Scientist: The target is acyl carrier protein from Bacteria, and the starting binder is a nanobody.
Target sequence: MDRSEILAKIKEVAADKLDADPSDVTEEASFVDDLGADSLDVVELIMGLEDEFGIEISDEEAEKIRTVGDAVTFIAAQK
Starting design: DVQLQASGGGSVQAGGSLRLSCVASQNIFSNNVAGWYRQVPGSQRERVALIFDDLTRYAGSVEGRFTISRDNAKNSIYLQMNNLKPEDSAVYYCRAKAGRSYWGQGTQVTVSS

This is the structural model for those sequences.
Amino acid sequence: MDRSEILAKIKEVAADKLDADPSDVTEEASFVDDLGADSLDVVELIMGLEDEFGIEISDEEAEKIRTVGDAVTFIAAQK
Amino acid sequence: DVQLQASGGGSVQAGGSLRLSCVASQNIFSNNVAGWYRQVPGSQRERVALIFDDLTRYAGSVEGRFTISRDNAKNSIYLQMNNLKPEDSAVYYCRAKAGRSYWGQGTQVTVSS
């Protein structure tokens, strides 16, 4: 799965879980600061990514995922 | 290793109530997000309710009818389901994320019209 395909899926998950306008979900967007996620939103987002991509994201790894771009990079590294 | 055991499912008529329970083999619910998901054959599991600390979140289709709760002394979470509808019929799974996700084996809920 290439990076642009990963980004498209992450935008879909983020828009759904955060009730965000897809056009606001850019790679530079911070889930908390730009998209308005609270702590439960962030955890639900992480769990949504795990489910969408069939992966596990540890608490340590989740702490490094602050922006949409961070999520794309992490998912791309899982191969 | 953490084991989750879901129970409390069954058959009820529309308008009825059921209370689901999920018991963990160790204290996993007090500091972690936990919740209930449901799955109809041929579809993906959908989130029904989540609880984390004092926060709760519900699917719009169940809000006002279902209540998630936690009892840390019993290592349990619950789902009180009131005013059940046929579209609530599914296998219900409990989940807790503590690093990885742990899933219960599921309990069948069947609501007849």
């Amino acid at each position: 799965m290439d990076r642009s395909e990963i980004l498209a899926k992450i935008k879909e998950v983020a828009a759904d879980k955060l009730d965000a306008d897809p056009s606001d979900v850019t790679e530079e967007a911070s889930f908390v600061d730009d998209l308005g996620a609270d702590s439960l939103d962030v955890v639900e987002l992480i769990m949504g990514l795990e489910d969408e991509f069939g992966i596990e994201i540890s608490d340590e790894e989740a702490e490094k995922i602050r922006t949409v771009g961070d999520a794309v990079t992490f998912i791309a590294a899982q191969k | 290793d953490v084991q989750l055991q879901a129970s409390g499912g069954g058959s009820v008529q529309a308008g009825g109530s059921l209370r689901l329970s999920c018991v963990a083999s160790q204290n996993i619910f007090s500091n972690n997000v936990a919740g209930w998901y449901r799955q109809v054959p041929g579809s993906q599991r959908e989130r029904v309710a989540l609880i984390f600390d004092d926060l709760t979140r519900y699917a719009g289709s169940v809000e006002g009818r279902f209540t998630i709760s936690r009892d840390n002394a019993k290592n349990s979470i619950y789902l009180q389901m009131n005013n059940l509808k046929p579209e609530d019929s599914a296998v219900y799974y409990c989940r807790a994320k503590a690093g990885r996700s742990y899933w219960g084996q599921g309990t069948q809920v069947t609501v007849s019209s």
Every structure and every binding effect discussed here comes from computer prediction, not from measurement. The first design is L55Q/R57K, two mutations in CDR2, counting residues straight along the chain. In the starting design, the binder's L55 lies against the target's L40, while its R57 also covers L40 and forms salt bridges with the target's D38 and D41. Claim: the L55Q/R57K variant is a better binder than the starting design. Agree or disagree?

Colleague: Agree, it is predicted to bind better, so it becomes the parent. Q55 swaps the contact with L40 for a hydrogen bond to the target's S39. K57 still covers L40, but its salt bridges now go to D41 and E44, and it hydrogen-bonds to the backbone of the target's K17. The binder's F52 also gains contact with V43. A polar side chain beside a serine may help, though the two mutations can't be separated.

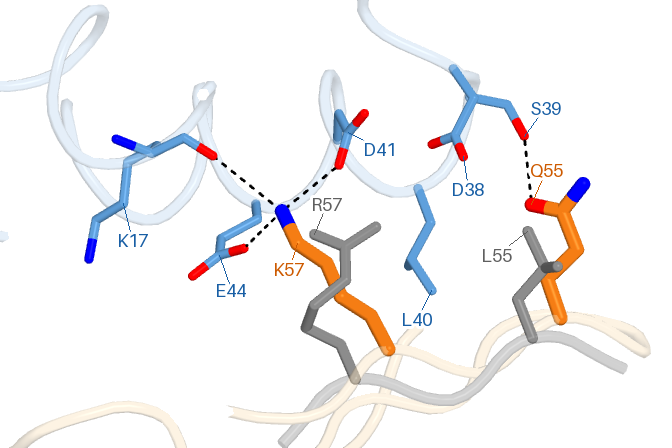
Close-up of L55Q/R57K, with the old side chains in gray, the new ones in orange and target residues including S39, L40, D41 and E44 in blue. Only one of the repeated predictions is pictured each time, with dashes for its possible hydrogen bonds; a bond that most other predictions lack is treated as absent in the text.

Scientist: Next is S101P, in CDR3. The parent's S101 only grazes the target's E50. Does the S101P variant bind the target less well than the parent?

Colleague: Yes, far less well, by prediction, so the parent stays. The model can't place P101 with any certainty, so there are no new contacts to read. One possible reason is polarity: proline puts a nonpolar side chain where a small polar one sat near an acidic residue.

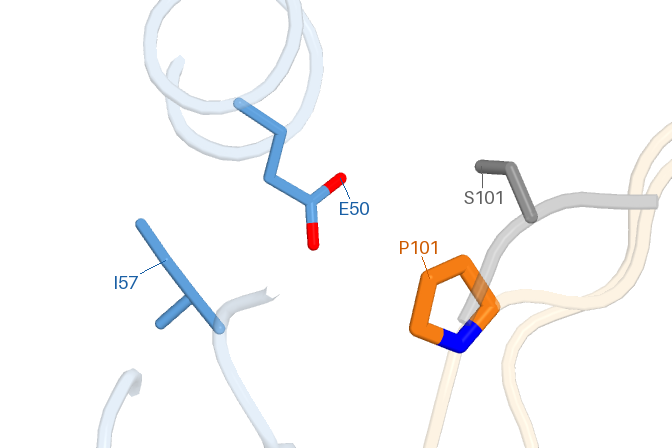
Close-up of S101P, with the target's E50 and I57.

Scientist: What about S101V at the same position? Again, the serine being replaced makes only slight contact with the target's E50. Is binding to the target diminished in this design?

Colleague: Yes, it is predicted to be greatly diminished, and the parent is unchanged. V101 can't be placed reliably either, so the contacts don't explain the drop. Valine is also nonpolar, which fits the same tentative reading as proline.

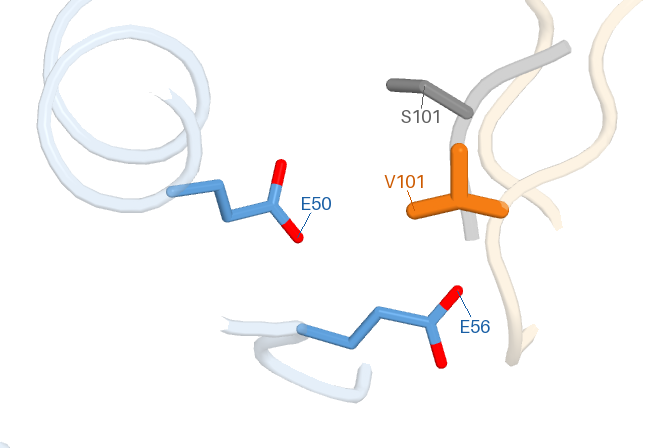
Close-up of S101V, with the target's E50 and E56.

Scientist: Now V33L/F52H. V33 is in CDR1 and rests against the target's V43 and M47. F52, in CDR2, lies on V43. Should I expect V33L/F52H to leave binding to the target intact, or change it?

Colleague: Change it, very much for the worse, according to the prediction. The parent stays. L33 keeps V43 and M47 and adds L40, but H52 has only a glancing contact with L40. Elsewhere, the binder's L50 loses L40, Q55 loses its hydrogen bond to S39, and K97 no longer packs against E50. Leucine is larger than valine and may crowd this spot, but F52H could be to blame instead.

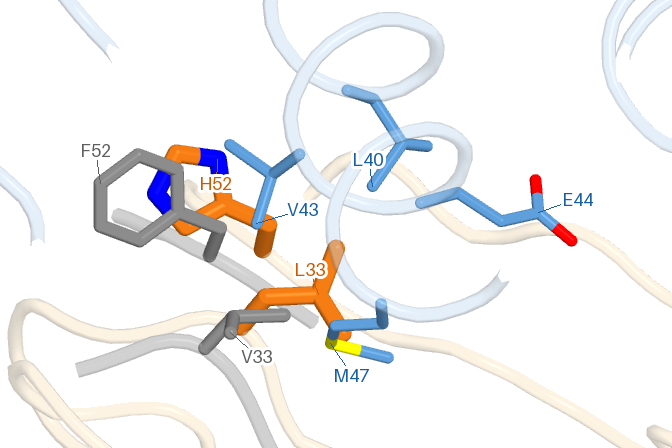
Close-up of V33L/F52H, with the target's L40, V43, E44 and M47.

Scientist: Then F52R alone. It replaces an aromatic side chain resting on the target's V43 with a long, positively charged one. Evaluate the effect of F52R on the affinity of the binder for the target.

Colleague: No discernible effect on predicted affinity, so the parent is kept. R52 gives up V43 and hydrogen-bonds to S39. Around it, the binder's V33 and Q55 both reach L40, and Q55 hydrogen-bonds to D38 instead of S39, while K97 loses its packing on E50. The gains and losses may simply offset each other.

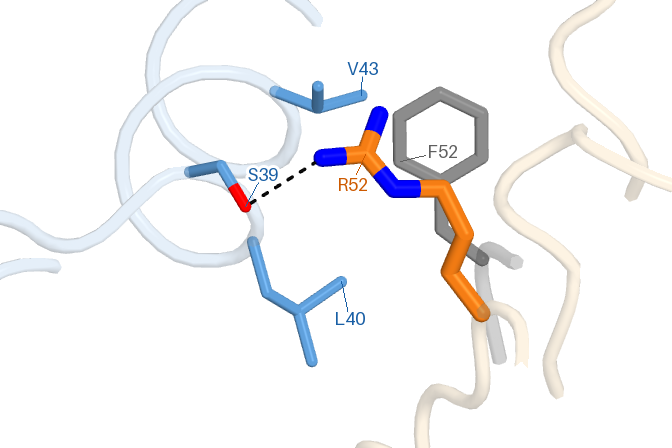
Close-up of F52R, with the target's S39, L40 and V43.

Scientist: Next, V33F/S101N. In the parent, V33 sits on the target's V43 and M47, and S101 is just within reach of E50. Does binding survive V33F/S101N intact?

Colleague: No, it is predicted to weaken severely, and the parent stays. That happens even though the new residues make more contacts. F33 covers L40, V43 and M47, while N101 hydrogen-bonds to E50 and, through its own backbone, to E56. The losses are in CDR2: L50 comes away from L40, and K57 loses both the K17 backbone and its salt bridge with E44. A bulky ring at position 33 may push CDR2 out of place, though the pair leaves that unproven.

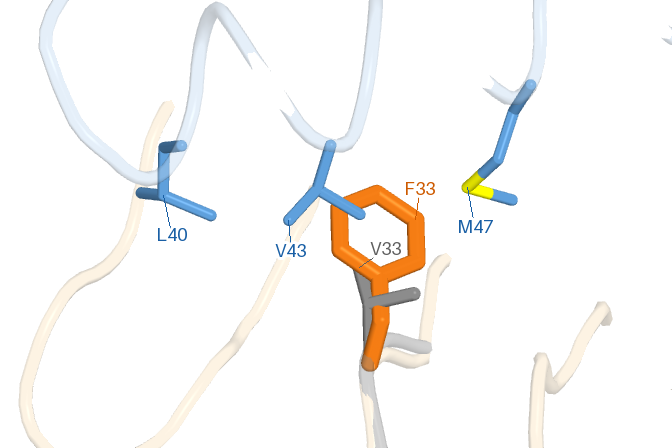
Close-up of the V33F mutation, with the target's L40, V43 and M47.

Scientist: Now R95S/K97R, both in CDR3. R95 lies on the target's M47 and pairs with E50 and D51. K97 contacts M47 and E50, has a salt bridge with E50, and hydrogen-bonds to the backbone of I57. Claim: the R95S/K97R variant is a better binder than the parent. Agree or disagree?

Colleague: Disagree; it is predicted to bind worse, and the parent remains. S95 is left with a slight touch on M47 and no salt bridge. R97 does well on paper, with salt bridges to E50 and D59, packing on V43, and hydrogen bonds to the backbones of I57 and S58. The whole binder shifts, though. Its R45 and Q44 pick up D51 and E52, while V33 trades M47 for L40, L50 loses L40, and F52 loses V43. Losing the positive charge at 95, opposite two acids, is a plausible cause.

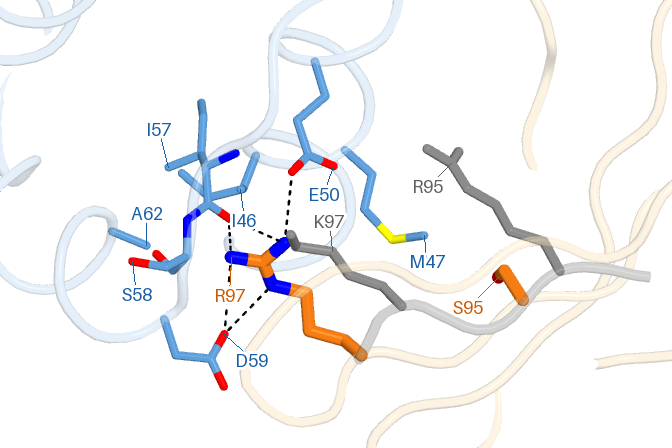
Close-up of R95S/K97R, with target residues including M47, E50, I57 and D59.

Scientist: K57I/R100L comes next. The parent's K57 covers the target's L40, pairs with D41 and E44, and holds the K17 backbone. R100, in CDR3, lies against E56. Does the K57I/R100L variant bind the target less well than the parent?

Colleague: Yes, far less well, by prediction, so nothing carries forward. I57 rests on L40 and E44, and L100 still lies on E56, so contact remains but both positive charges are gone. V33 gains L40 and Q55 gains a hydrogen bond to D38, while R47, L50 and F52 lose packing on E44, L40 and V43 respectively. Putting greasy side chains beside acidic residues probably hurts, but the pair doesn't show which one matters more.

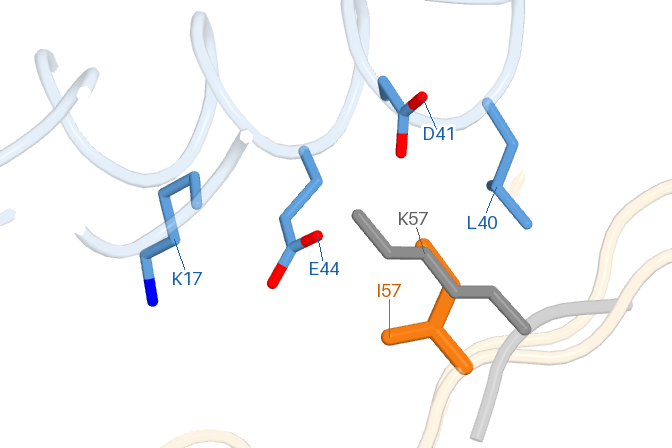
Close-up of the K57I mutation, with the target's K17, L40, D41 and E44.

Scientist: What about Q55R/K57R, which puts two arginines in CDR2? Q55 currently hydrogen-bonds to the target's S39, and K57 has the contacts you just described. Is binding to the target diminished in this design?

Colleague: Yes, it is predicted to be diminished, and the parent stays. R55 keeps the hydrogen bond to S39. R57 pairs with D38, D41 and E44 and still covers L40, but it no longer holds the K17 backbone. L50 also loses L40, and F52 loses V43. So extra salt bridges don't guarantee a gain. The lost hydrogen bond to K17 may be part of the cost.

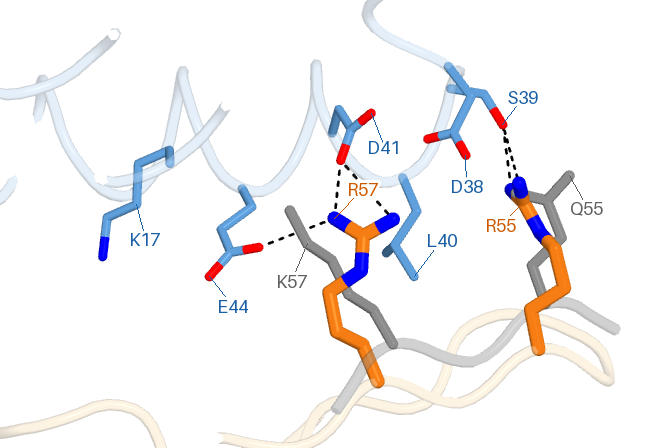
Close-up of Q55R/K57R, with target residues including D38, S39, D41 and E44.

Scientist: Then Q55R/S101N, with K57 left alone. Q55 has its hydrogen bond to the target's S39, and S101 has little more than a brush with E50. Should I expect Q55R/S101N to leave binding to the target intact, or change it?

Colleague: Change it, for the better, the model predicts. This design becomes the parent. R55 forms salt bridges with D38 and D41 and covers L40. N101 hydrogen-bonds to E50, and its backbone does the same with E56. V33 gains L40 and K97 gains V43, while R47 stops packing on E44, F52 leaves V43, and K97 no longer packs on E50. A positive side chain facing two acids is a likely help, but N101 may contribute too.

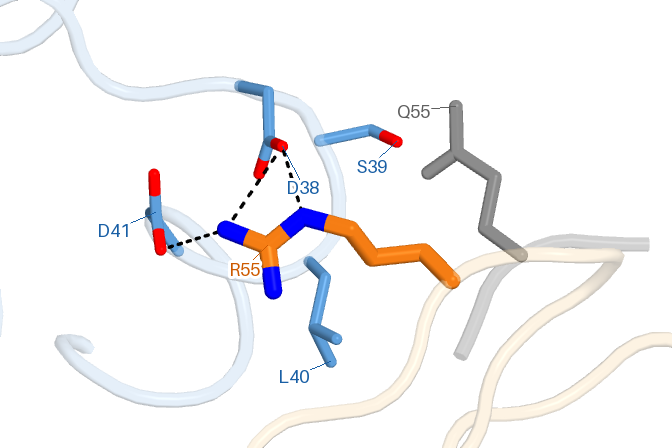
Close-up of the Q55R mutation, with the target's D38, S39, L40 and D41.

Scientist: Now F52L. In this parent, the binder's F52 rests on the target's L40. Evaluate the effect of F52L on the affinity of the binder for the target.

Colleague: Predicted affinity increases, and F52L is carried into the new parent. L52 keeps L40 and adds contact with S39. As the only mutation here, it gets the credit. Leucine is smaller than phenylalanine and still greasy, which may suit this patch better.

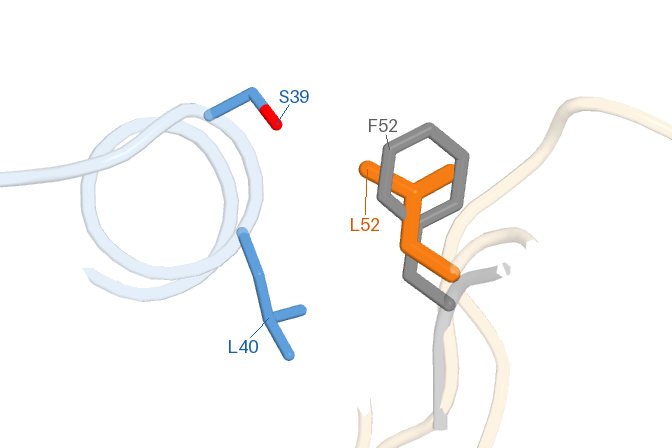
Close-up of F52L, with the target's S39 and L40.

Scientist: Next, L52V/R100Y. L52 covers the target's S39 and L40, and R100 both packs against E56 and forms a salt bridge with it. Does binding survive L52V/R100Y intact?

Colleague: No, it is predicted to weaken severely, so the parent stays. V52 hardly reaches L40, and Y100 lies on E56 without the salt bridge. R55 gains a hydrogen bond to S39 and N101 one to E56, but V33 loses L40, Y37 loses M47, and K97 loses V43. Tyrosine carries no positive charge to offer E56, which could explain part of the drop. The shorter valine may explain the rest.

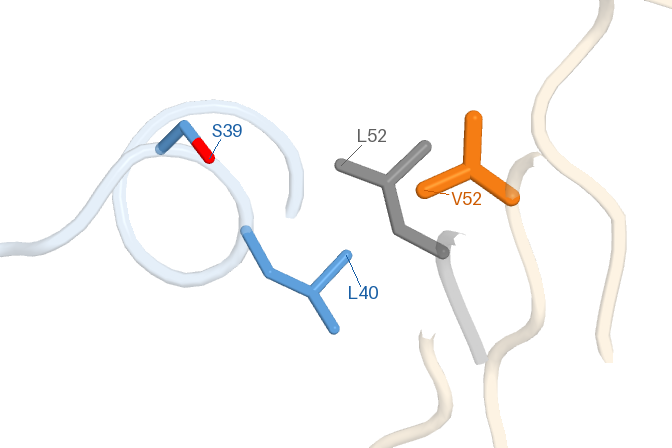
Close-up of the L52V mutation, with the target's S39 and L40.

Scientist: What about D53E/T56L, also in CDR2? D53 has no steady contact with the target, and T56 just skims its L40. Claim: the D53E/T56L variant is a better binder than the parent. Agree or disagree?

Colleague: Disagree; it's predicted to be about equal, and the parent is kept. E53 still touches nothing steadily, and L56 meets L40 as lightly as T56 did. These side chains do little at the interface, so changing them probably has little to disturb.

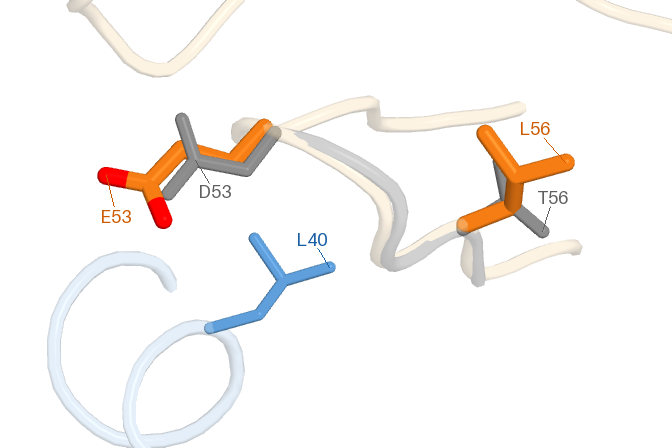
Close-up of D53E/T56L, with the target's L40.

Scientist: Then K57L on its own. K57 holds the target's K17 backbone, pairs with D41 and E44, and packs on E44. Does the K57L variant bind the target less well than the parent?

Colleague: Yes, far less well, by prediction, and the parent stays. L57 rests on L40 and E44 but has no charge for the acids and no hydrogen bond to K17. K97 regains packing on E50, while V33 loses L40, Y37 loses M47, and L52 loses S39. With no second mutation to share the blame, losing the lysine's charge is the likeliest reason.

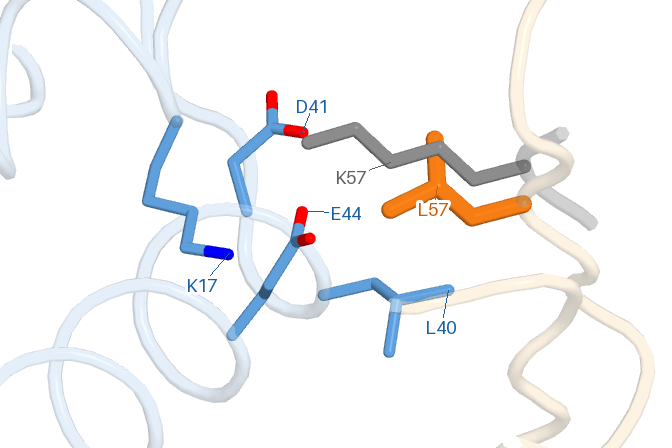
Close-up of K57L, with the target's K17, L40, D41 and E44.

Scientist: Now R55K. It keeps the positive charge, but R55 currently has salt bridges with the target's D38 and D41 and covers L40. Is binding to the target diminished in this design?

Colleague: No, it is predicted to be essentially undiminished, though not improved, so the parent stays. K55 still covers L40, but neither salt bridge appears in the model. K97 gains packing on E50, and V33, Y37 and L52 lose the same contacts as in K57L. Those three losses therefore can't explain K57L's steep drop by themselves. Here, a positive charge near the acids may be enough.

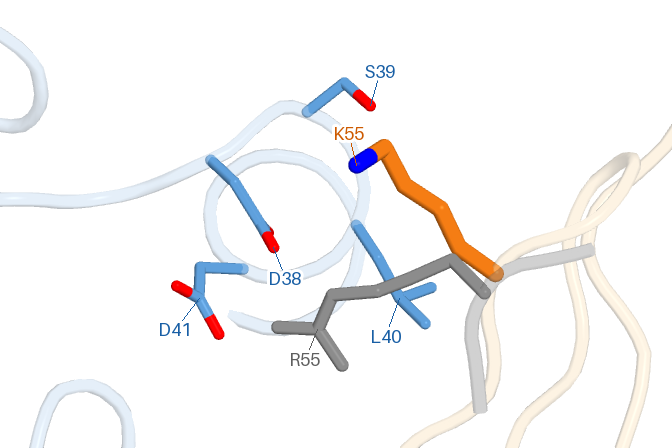
Close-up of R55K, with the target's D38, S39, L40 and D41.

Scientist: V33W/K97R is next. V33 touches the target's L40, V43 and M47. K97 lies on V43 and M47, pairs with E50, and holds the I57 backbone. Should I expect V33W/K97R to leave binding to the target intact, or change it?

Colleague: Change it, much for the worse, according to the prediction. The parent is unchanged. Neither new side chain can be placed with confidence, so the contacts offer no explanation. K97R keeps its charge, whereas tryptophan is far larger than valine, so size at 33 is the more natural suspect.

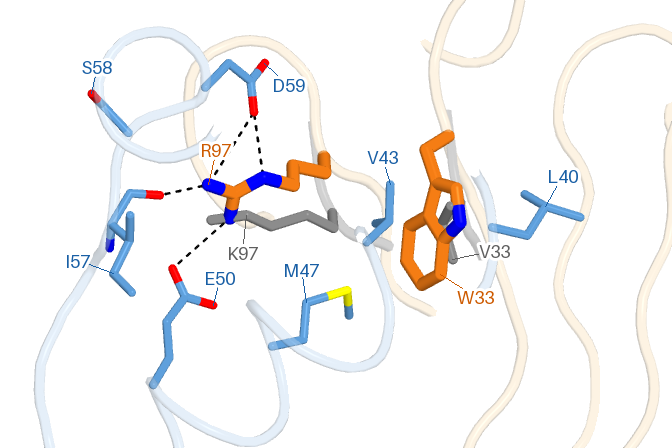
Close-up of V33W/K97R, with target residues including L40, V43, M47 and E50.

Scientist: And L52G/R55H? L52 covers the target's S39 and L40, while R55 pairs with D38 and D41 and lies on L40. Evaluate the effect of L52G/R55H on the affinity of the binder for the target.

Colleague: Predicted affinity decreases, and the parent stays. G52 has almost no contact with L40. H55 still covers L40 and hydrogen-bonds to D38, but has no salt bridge. V33 and Y37 both lose M47, and K97 loses V43. Glycine has no side chain to cover the greasy patch, which may be the main cost, though R55H could add to it.

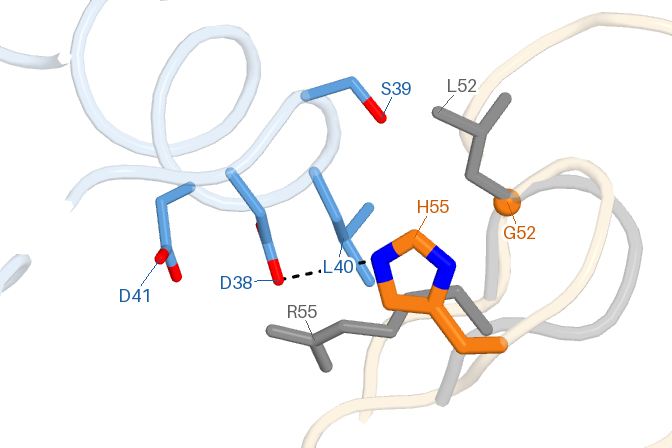
Close-up of L52G/R55H, with the target's D38, S39, L40 and D41.

Scientist: So which design comes out on top overall, and how does it differ from the start?

Colleague: It's the parent that F52L produced. Relative to the start it carries F52L, L55R, R57K and S101N, and it is predicted to bind far better, with a confidently modelled interface.
Best design: DVQLQASGGGSVQAGGSLRLSCVASQNIFSNNVAGWYRQVPGSQRERVALILDDRTKYAGSVEGRFTISRDNAKNSIYLQMNNLKPEDSAVYYCRAKAGRNYWGQGTQVTVSS

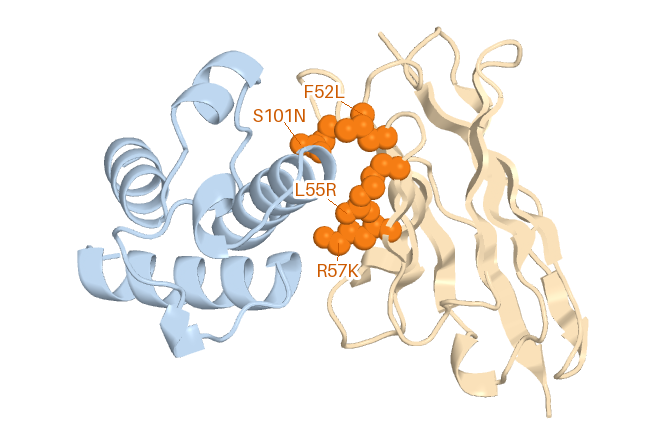
The whole final complex, with the target in pale blue, the binder in pale orange and the side chains that differ from the start as orange spheres.

Scientist: What does this target want from a binder, then?

Colleague: The predictions favor a greasy center with positive charge around it. On the target, L40, V43 and M47 form the greasy part, and D38, D41, E44, E50, D51 and E56 supply the negative charge.

In the binder's CDR2, position 57 wants lysine. Leucine alone is predicted to be very costly there, and arginine did worse when paired with Q55R. Position 55 suits a positive side chain, arginine or lysine about equally. Position 52 favors leucine over phenylalanine; valine and glycine appeared only in weaker pairs.

In CDR3, keep R95 and R100 facing the acids, though their replacements were always tested with a second mutation. K97 already works well, and K97R was never tried alone. Position 101 should stay polar: proline and valine are each predicted to be very damaging, while asparagine appears in the best design but can't rescue V33F.

In CDR1, keep V33 small. Leucine, phenylalanine and tryptophan all came with large predicted losses, though never alone. L50, R47 and Y37 also touch the target in the best design, but no mutation tested them.

Above all, avoid greasy replacements for the lysine at 57, nonpolar ones at 101 and, more tentatively, bulk at 33. And don't judge a design by its number of contacts, because several with new salt bridges or hydrogen bonds are still predicted to bind worse.